# Substitutions in a minibinder against a DUF1844 protein

An aspartate flanked by a leucine and a valine puts a negative charge in the middle of an oily stretch of helix. It marks the binding site on the target, a bacterial DUF1844 domain-containing protein, which is paired here with a 92-residue helical minibinder. The structures and binding effects below may be plausible, but all are predictions and none is measured.

Target: MEKEEQGQALDVFEHAAQSLDVWAAIAWSKLGLSPDIMDGTIGMDLAQAKAAIDIAAAFAGVLETHLDADDRRRVQGLVRDLRINFVQKSTEGT

Starting binder: SRIEELYERTLKKLEENPSLRKYAVAFKFKFRLVMDVINGDFDGMLFSPKMYYRMALMSLRGLAEIFKMLGMSIDELKEMYEEVKKLQEEAN

In silico complex, binder last:
Amino acid sequence: MEKEEQGQALDVFEHAAQSLDVWAAIAWSKLGLSPDIMDGTIGMDLAQAKAAIDIAAAFAGVLETHLDADDRRRVQGLVRDLRINFVQKSTEGT
Amino acid sequence: SRIEELYERTLKKLEENPSLRKYAVAFKFKFRLVMDVINGDFDGMLFSPKMYYRMALMSLRGLAEIFKMLGMSIDELKEMYEEVKKLQEEAN
């Protein structure tokens, strides 16, 4: 059992994966597609959505070679889906 | 429930102190992740369950640091940690 190794050095890629999960949740909320984690409201802020998507995409790029094939495919799909929804939300105002 | 009370009490302590409110976002995400994993609720999650077992263990260590900062016992977090370890081993 490897119990004594708990709480040792941080694994950068595991932390980055958790961060990506968080930034994806934020991106969805700023697209108006899920509740805000802080106050539970649904609102759209496309400038913040774009920033969150760009951050998520950057994390996805760092993780690309450190994920198994299934998780890599899911992450690639996530970034694609976020971008599609951003474009859709941006054009609904016209 | 006992776990819901733990969540609400901890969140209240973080939000009551302006210097600690900044930890509330991390607390909410970490606690939700851990509970989803313990409950086997993986619907709509980005990564495969194998990744989430590892993330839940890491999150519990982060939650323990938050609890220590608040002067709270980490005994319940230790129990949750052992439960996630068991679930992780059963999934392998």
């Amino acid at each position: 059992m490897e119990k004594e190794e708990q709480g040792q050095a941080l694994d950068v890629f595991e932390h980055a994966a958790q961060s990506l999960d968080v930034w994806a949740a934020i991106a969805w909320s700023k697209l108006g597609l899920s509740p805000d984690i802080m106050d539970g409201t649904i609102g759209m802020d496309l400038a913040q959505a774009k920033a969150a998507i760009d951050i998520a995409a950057a994390f996805a790029g760092v993780l690309e070679t450190h994920l198994d094939a299934d998780d890599r495919r899911r992450v690639q799909g996530l970034v694609r889906d976020l971008r599609i929804n951003f474009v859709q939300k941006s054009t609904e105002g016209t | 429930s006992r776990i819901e009370e733990l969540y609400e009490r901890t969140l209240k302590k973080l939000e009551e102190n302006p210097s600690l409110r900044k930890y509330a976002v991390a607390f909410k995400f970490k606690f939700r992740l851990v509970m989803d994993v313990i409950n086997g609720d993986f619907d709509g999650m980005l990564f495969s369950p194998k990744m989430y077992y590892r993330m839940a263990l890491m999150s519990l260590r982060g939650l323990a640091e938050i609890f220590k900062m608040l002067g709270m016992s980490i005994d319940e977090l230790k129990e949750m940690y052992e439960e996630v370890k068991k679930l992780q081993e059963e999934a392998n």

Each candidate adds binder substitutions to the running best, which is initially the starting design.

## 1. K28L, Y52F, M58Q

K28L, Y52F and M58Q: predicted binding holds steady versus the running best. In the binder's second helix, K28 hydrogen-bonds to the backbone of target I37 and M38, whereas leucine only rests against them. In the third helix, F52 still lies against target D21 but lacks the hydroxyl that bonded to it, and Q58 merely grazes target E14, H15 and Q18, where methionine fitted closely.

Binder Y81 gains contact with target M1. These hydrogen bonds appear dispensable, at least in this combination. The running best is unchanged.

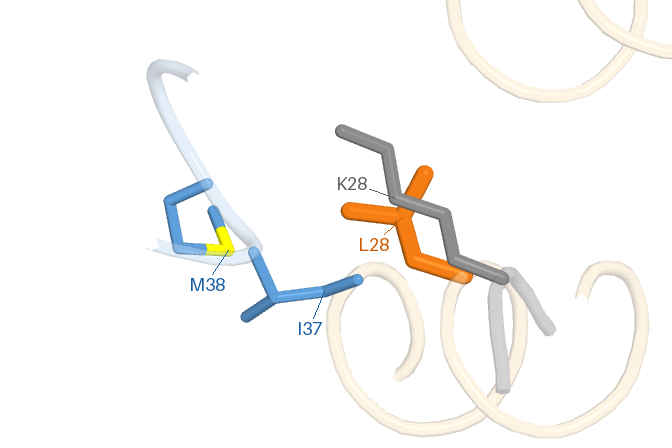
K28L beside target I37 and M38, with the old side chain gray, the new one orange and target residues blue. Dashes in these pictures mark polar contacts in a single prediction; the text follows the consensus of the predictions, so the two can differ.

## 2. K28R, F47N, S48T

My read on K28R, F47N and S48T: a large predicted loss in affinity. The candidate has no reliable placement on the target, so its new contacts are unknown. Before, binder loop residue F47 nestles among target A17, L67, D71 and V75, and the backbone of S48 bonds to target D71.

Arginine and threonine are fairly conservative replacements. Putting a small polar asparagine into a largely hydrophobic patch is the likeliest cause, though it is not isolated. None is kept.

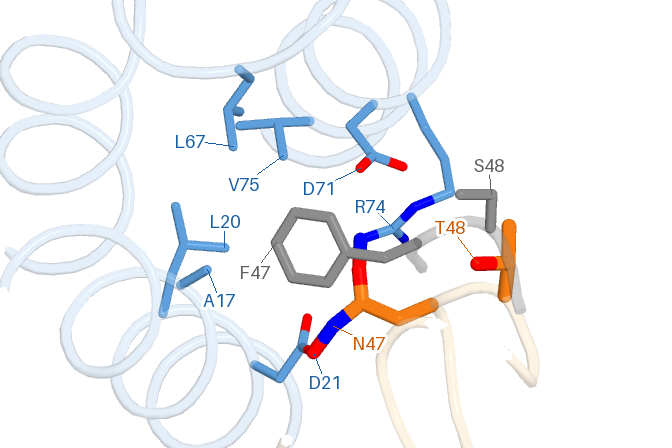
F47N and S48T with target residues including A17, L67, D71 and V75.

## 3. L46V, F47V

L46V with F47V is predicted to impair binding. Again the docking is uncertain. Binder L46 normally lies against target L20, R74, V75 and L78, extending the patch covered by F47. Valine is hydrophobic but short, so the pair may be unable to fill this surface. Both are dropped.

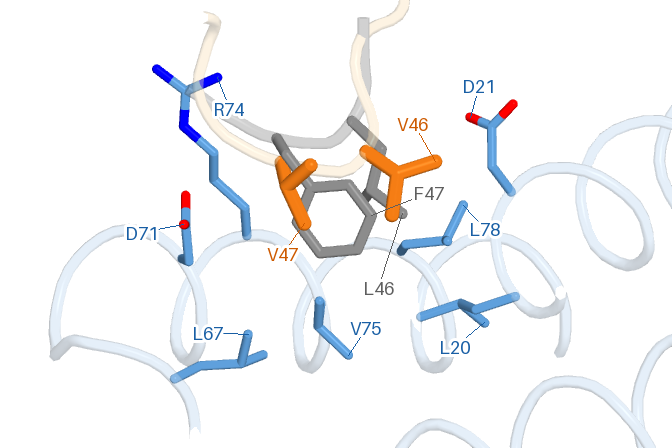
L46V and F47V near target L20, L67, R74, V75 and L78.

## 4. R54Y

Here R54Y sharply lowers predicted binding. R54, in the binder's third helix, forms a salt bridge with target E14, and with tyrosine no dependable complex emerges. This substitution stands alone, so it is responsible. The lost charge, an awkward fit of the rigid ring, or both could be the reason. Arginine stays.

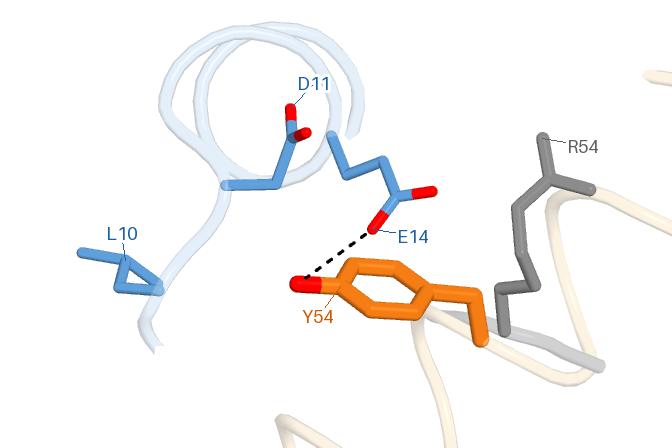
R54Y near target L10, D11 and E14.

## 5. R54K, S73P

R54K and S73P: computed binding improves over the running best. Lysine preserves the salt bridge to target E14, and binder Y81 picks up target M1. Position 73 sits in a binder loop and makes no lasting target contact as either serine or proline.

Proline might stiffen that loop, but the contacts do not explain the gain, and neither substitution can claim it alone. Both are carried forward.

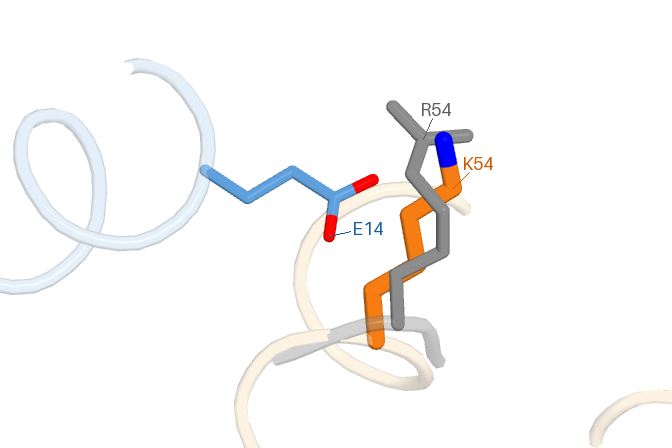
R54K opposite target E14.

## 6. F47L, L60A

My read on F47L and L60A: a steep drop in predicted affinity. No trustworthy binding mode remains. Leucine keeps position 47 hydrophobic but lacks the broad ring that spans target A17, L67, D71 and V75.

Binder L60, in the third helix, only brushes target M1, so shortening it might matter more to the binder's own fold. Either could contribute, although F47 replacement is now a recurring feature of the losses. Neither is retained.

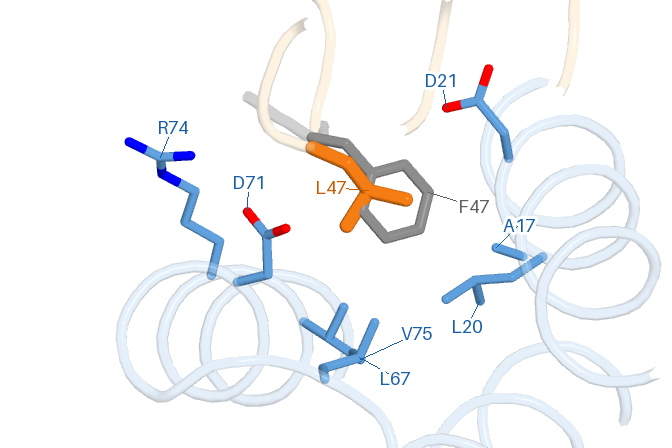
F47L among target residues including A17, L67, D71 and V75.

## 7. L46T, M55L, S59A

L46T, M55L and S59A are expected to make little difference to binding. T46 keeps only target L78 from leucine's hydrophobic contacts, but adds a hydrogen bond to target D21, while binder F47 now reaches target L20. In the third helix, position 55 shifts from target Q18 and D21 to A17 and Q18, and A59 gives up serine's hydrogen bond to Q18.

Gains and losses may cancel. Since position 46 tolerates a small branched residue here, F47V looks the likelier cause in candidate 3. The running best stands.

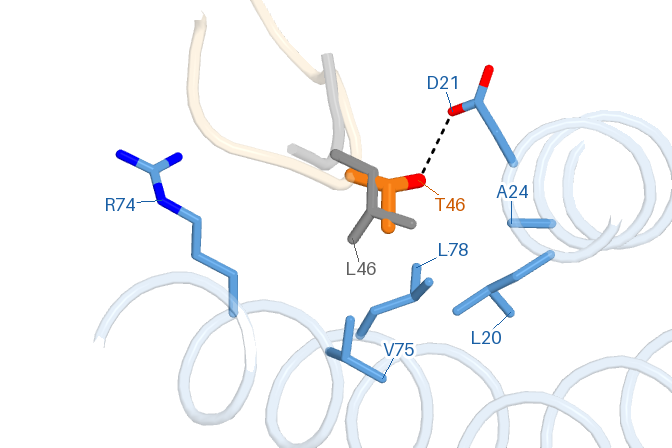
L46T near target L20, D21, V75 and L78.

## 8. K28I, M58L, I74T

Here K28I, M58L and I74T lower computed binding. I28 touches only target I37, without lysine's backbone hydrogen bonds. L58 retains target H15 but loses E14 and Q18, and binder loop position 74 stays clear of the target. Elsewhere, binder K54 settles against target E14, while the S48 bond to target D71 and the Y81 contact with target M1 disappear.

Candidate 1 tolerates thinner contacts at 28 and 58, so the additional losses, or a folding effect of I74T, may matter. All are discarded.

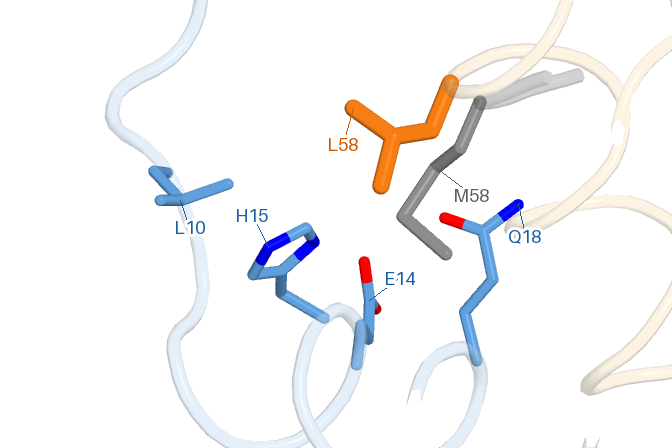
M58L beside target L10, E14, H15 and Q18.

## 9. L33F, M55L, L60T

L33F, M55L and L60T: predicted binding deteriorates severely versus the running best. The complex is too uncertain to show new contacts. Binder L33, in the second helix, only skims target Q18, as L60 does target M1, while M55 lies against target Q18 and D21.

M55L is tolerated in candidate 7, which points toward the other substitutions. Both candidates that alter L60 fare badly, perhaps because it supports the binder's core. Nothing is carried forward.

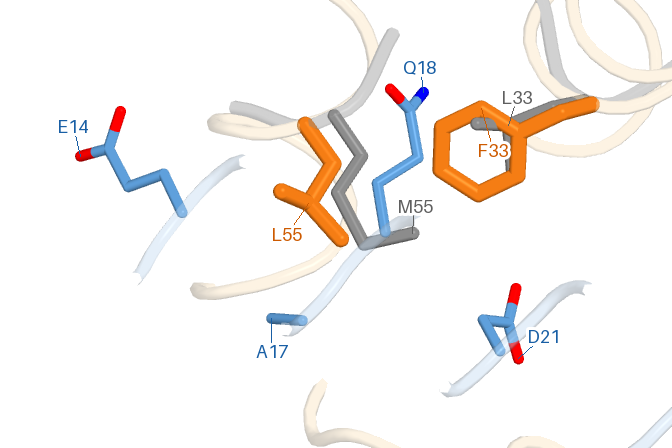
M55L and L33F near target E14, A17, Q18 and D21.

## 10. D43E

My read on D43E: no real difference in predicted affinity. Neither acidic residue holds a target contact from this binder loop position. A slightly longer side chain with the same charge apparently has nothing to reach. Aspartate stays.

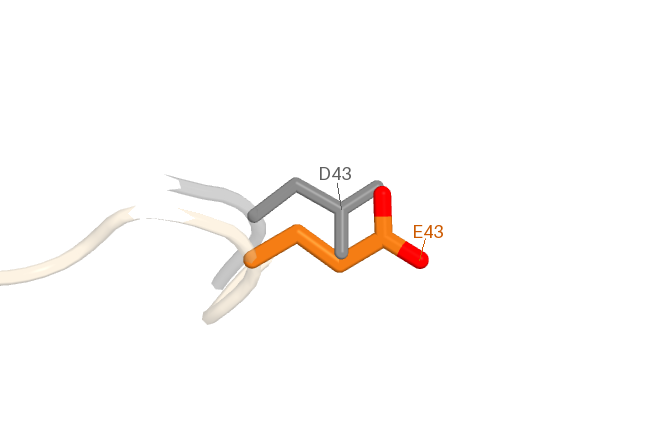
D43E, with no target residue close enough to be drawn.

## 11. L46M, Y52K

L46M with Y52K is expected to impair binding. M46 keeps target L20, V75 and L78, trading R74 for D21. K52 replaces tyrosine's hydrogen bond and close fit against target D21 with a salt bridge, and binder Y81 loses target M1.

Phenylalanine is tolerated at 52 in candidate 1, so the ring may be worth more than a charge pair, though methionine's flexibility at 46 could also cost something. Both are set aside.

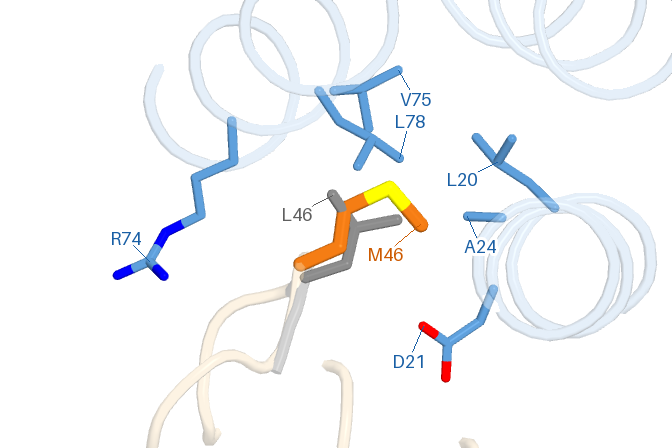
L46M near target L20, D21, R74, V75 and L78.

## 12. A24V, V25M, M55L

Here A24V, V25M and M55L raise predicted binding. In the binder's second helix, V24 makes firm contact with target M38, which alanine hardly reaches, and M25 covers target I37 as well as M38. L55 keeps target Q18 but releases D21.

Better coverage of the target's hydrophobic loop is a plausible reason, although no substitution is isolated. The gain comes even though binder F29 loses target I26 and K54 loses its salt bridge, which suggests that R54Y does more harm than simply breaking a charge pair. All three join the running best.

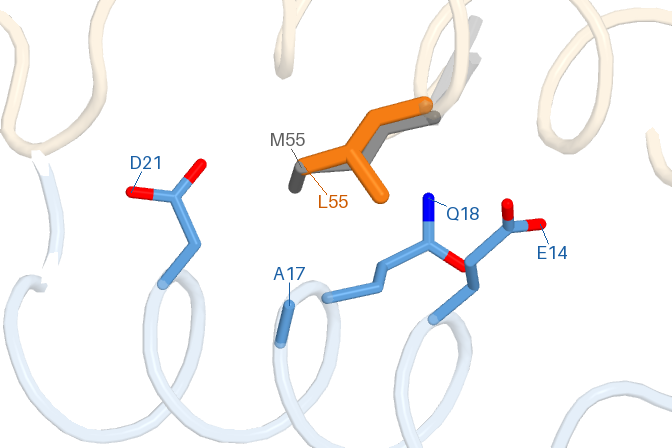
M55L near target E14, A17, Q18 and D21.

## 13. L33Y, L55M

L33Y and L55M: modelled binding deteriorates versus the running best. Where L33 just grazes target D21, tyrosine hydrogen-bonds to it and also meets target Q18 and V22. M55 adds target A17 and a backbone hydrogen bond with Q18, and binder K54 regains its salt bridge.

However, binder S48 loses its bond to target D71, as in candidate 8, and Y81 loses target M1. Extra bulk in the middle may displace the outer contacts. Both leucines stay.

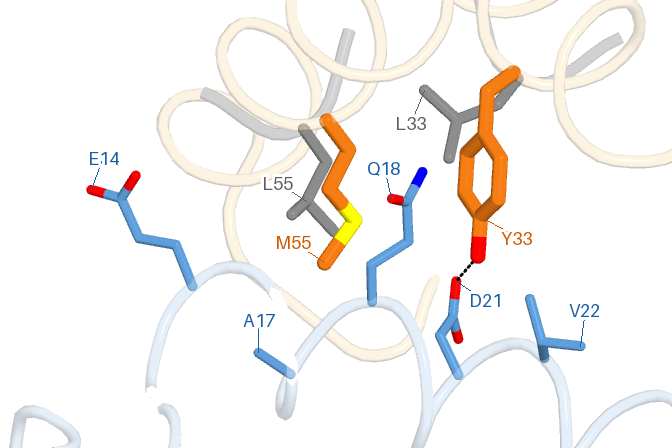
L55M and L33Y near target A17, Q18, D21 and V22.

## 14. G62Q

My read on G62Q: a predicted gain in affinity. G62, in the binder's third helix, has no persistent target contact, whereas glutamine reaches target Q18 and hydrogen-bonds to it. Amides pair well because each can donate and accept, and replacing glycine may also steady the helix. The gain belongs to this substitution alone, and it is carried forward.

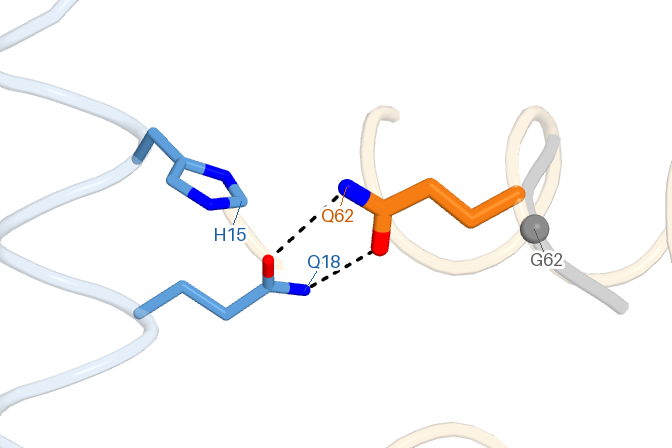
G62Q near target H15 and Q18.

## 15. K78L

K78L is predicted to leave binding about the same. Position 78, in the binder's fourth helix, exchanges contact with target M1 for contact with E2. The target's chain end is probably mobile and may care little which side chain it meets. Lysine stays.

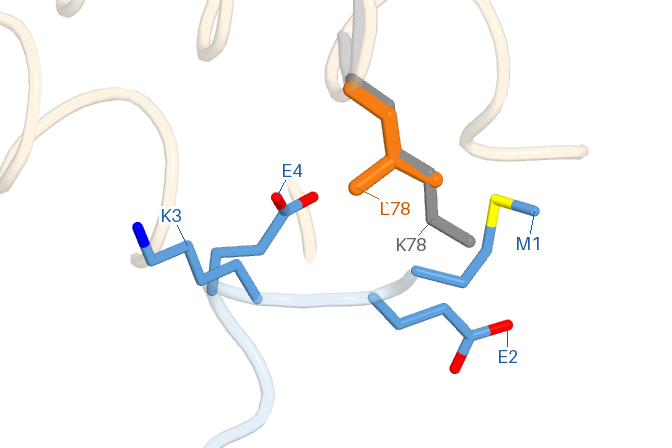
K78L beside target M1, E2, K3 and E4.

## 16. M51I, S59Y, K68S

Here M51I, S59Y and K68S greatly lower predicted binding. No credible bound arrangement is found. All three lie in the binder's third helix, where M51 rests against target A17, S59 hydrogen-bonds to target Q18 and K68 only brushes target Q6.

Alanine is tolerated at 59 in candidate 7, so crowding by tyrosine seems likelier than a lost hydrogen bond. Branched isoleucine may also fit poorly at 51. None is kept.

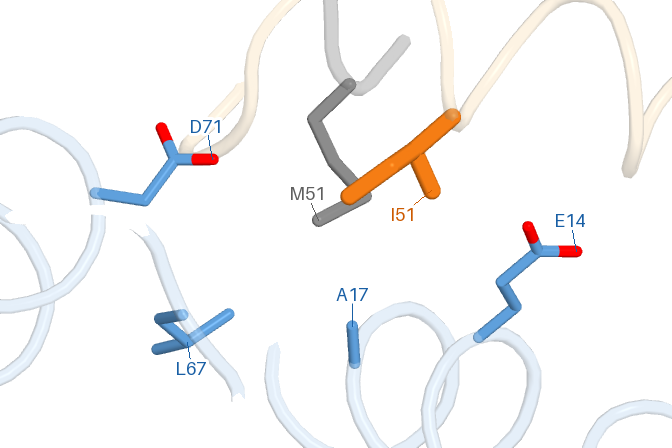
M51I near target E14, A17, L67 and D71.

## The final design

Candidate 14 is the overall best, with far better predicted binding than the start. It carries A24V, V25M, R54K, M55L, G62Q and S73P, and its modelled interface is confident.

Final binder: SRIEELYERTLKKLEENPSLRKYVMAFKFKFRLVMDVINGDFDGMLFSPKMYYKLALMSLRQLAEIFKMLGMPIDELKEMYEEVKKLQEEAN

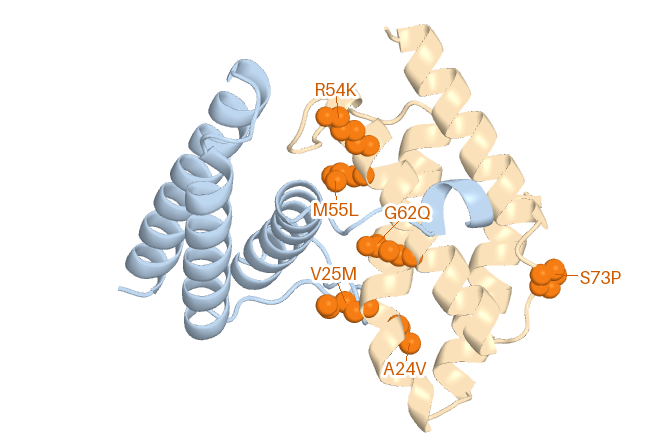
The final complex, with the target pale blue, the binder pale orange and side chains that differ from the start as orange spheres.

## What this target wants

The predictions favor phenylalanine at binder position 47, against target A17, D71 and V75. Beside it, L46 covers target L20, V75 and L78, and S48 hydrogen-bonds to D71. Around target I37 and M38, they favor fuller hydrophobic side chains, V24 and M25, supported by K28 and by F29, which also meets target V22 and A25.

Along the target helix bearing Q18, the favored binder has an aromatic ring at 52 against D21, leucine at 55, methionines at 51 and 58, a small residue at 59, and glutamine at 62 to bond with Q18. Position 54 suits a flexible basic residue, although its salt bridge is not essential.

The clearest thing to avoid is tyrosine at 54. The predictions also disfavor replacing F47, shrinking L60, and placing aromatic bulk at 33 or 59, though each of these is seen only alongside other substitutions. Added contacts do not guarantee better predicted binding, especially when the loop's hydrogen bond to target D71 is lost in exchange.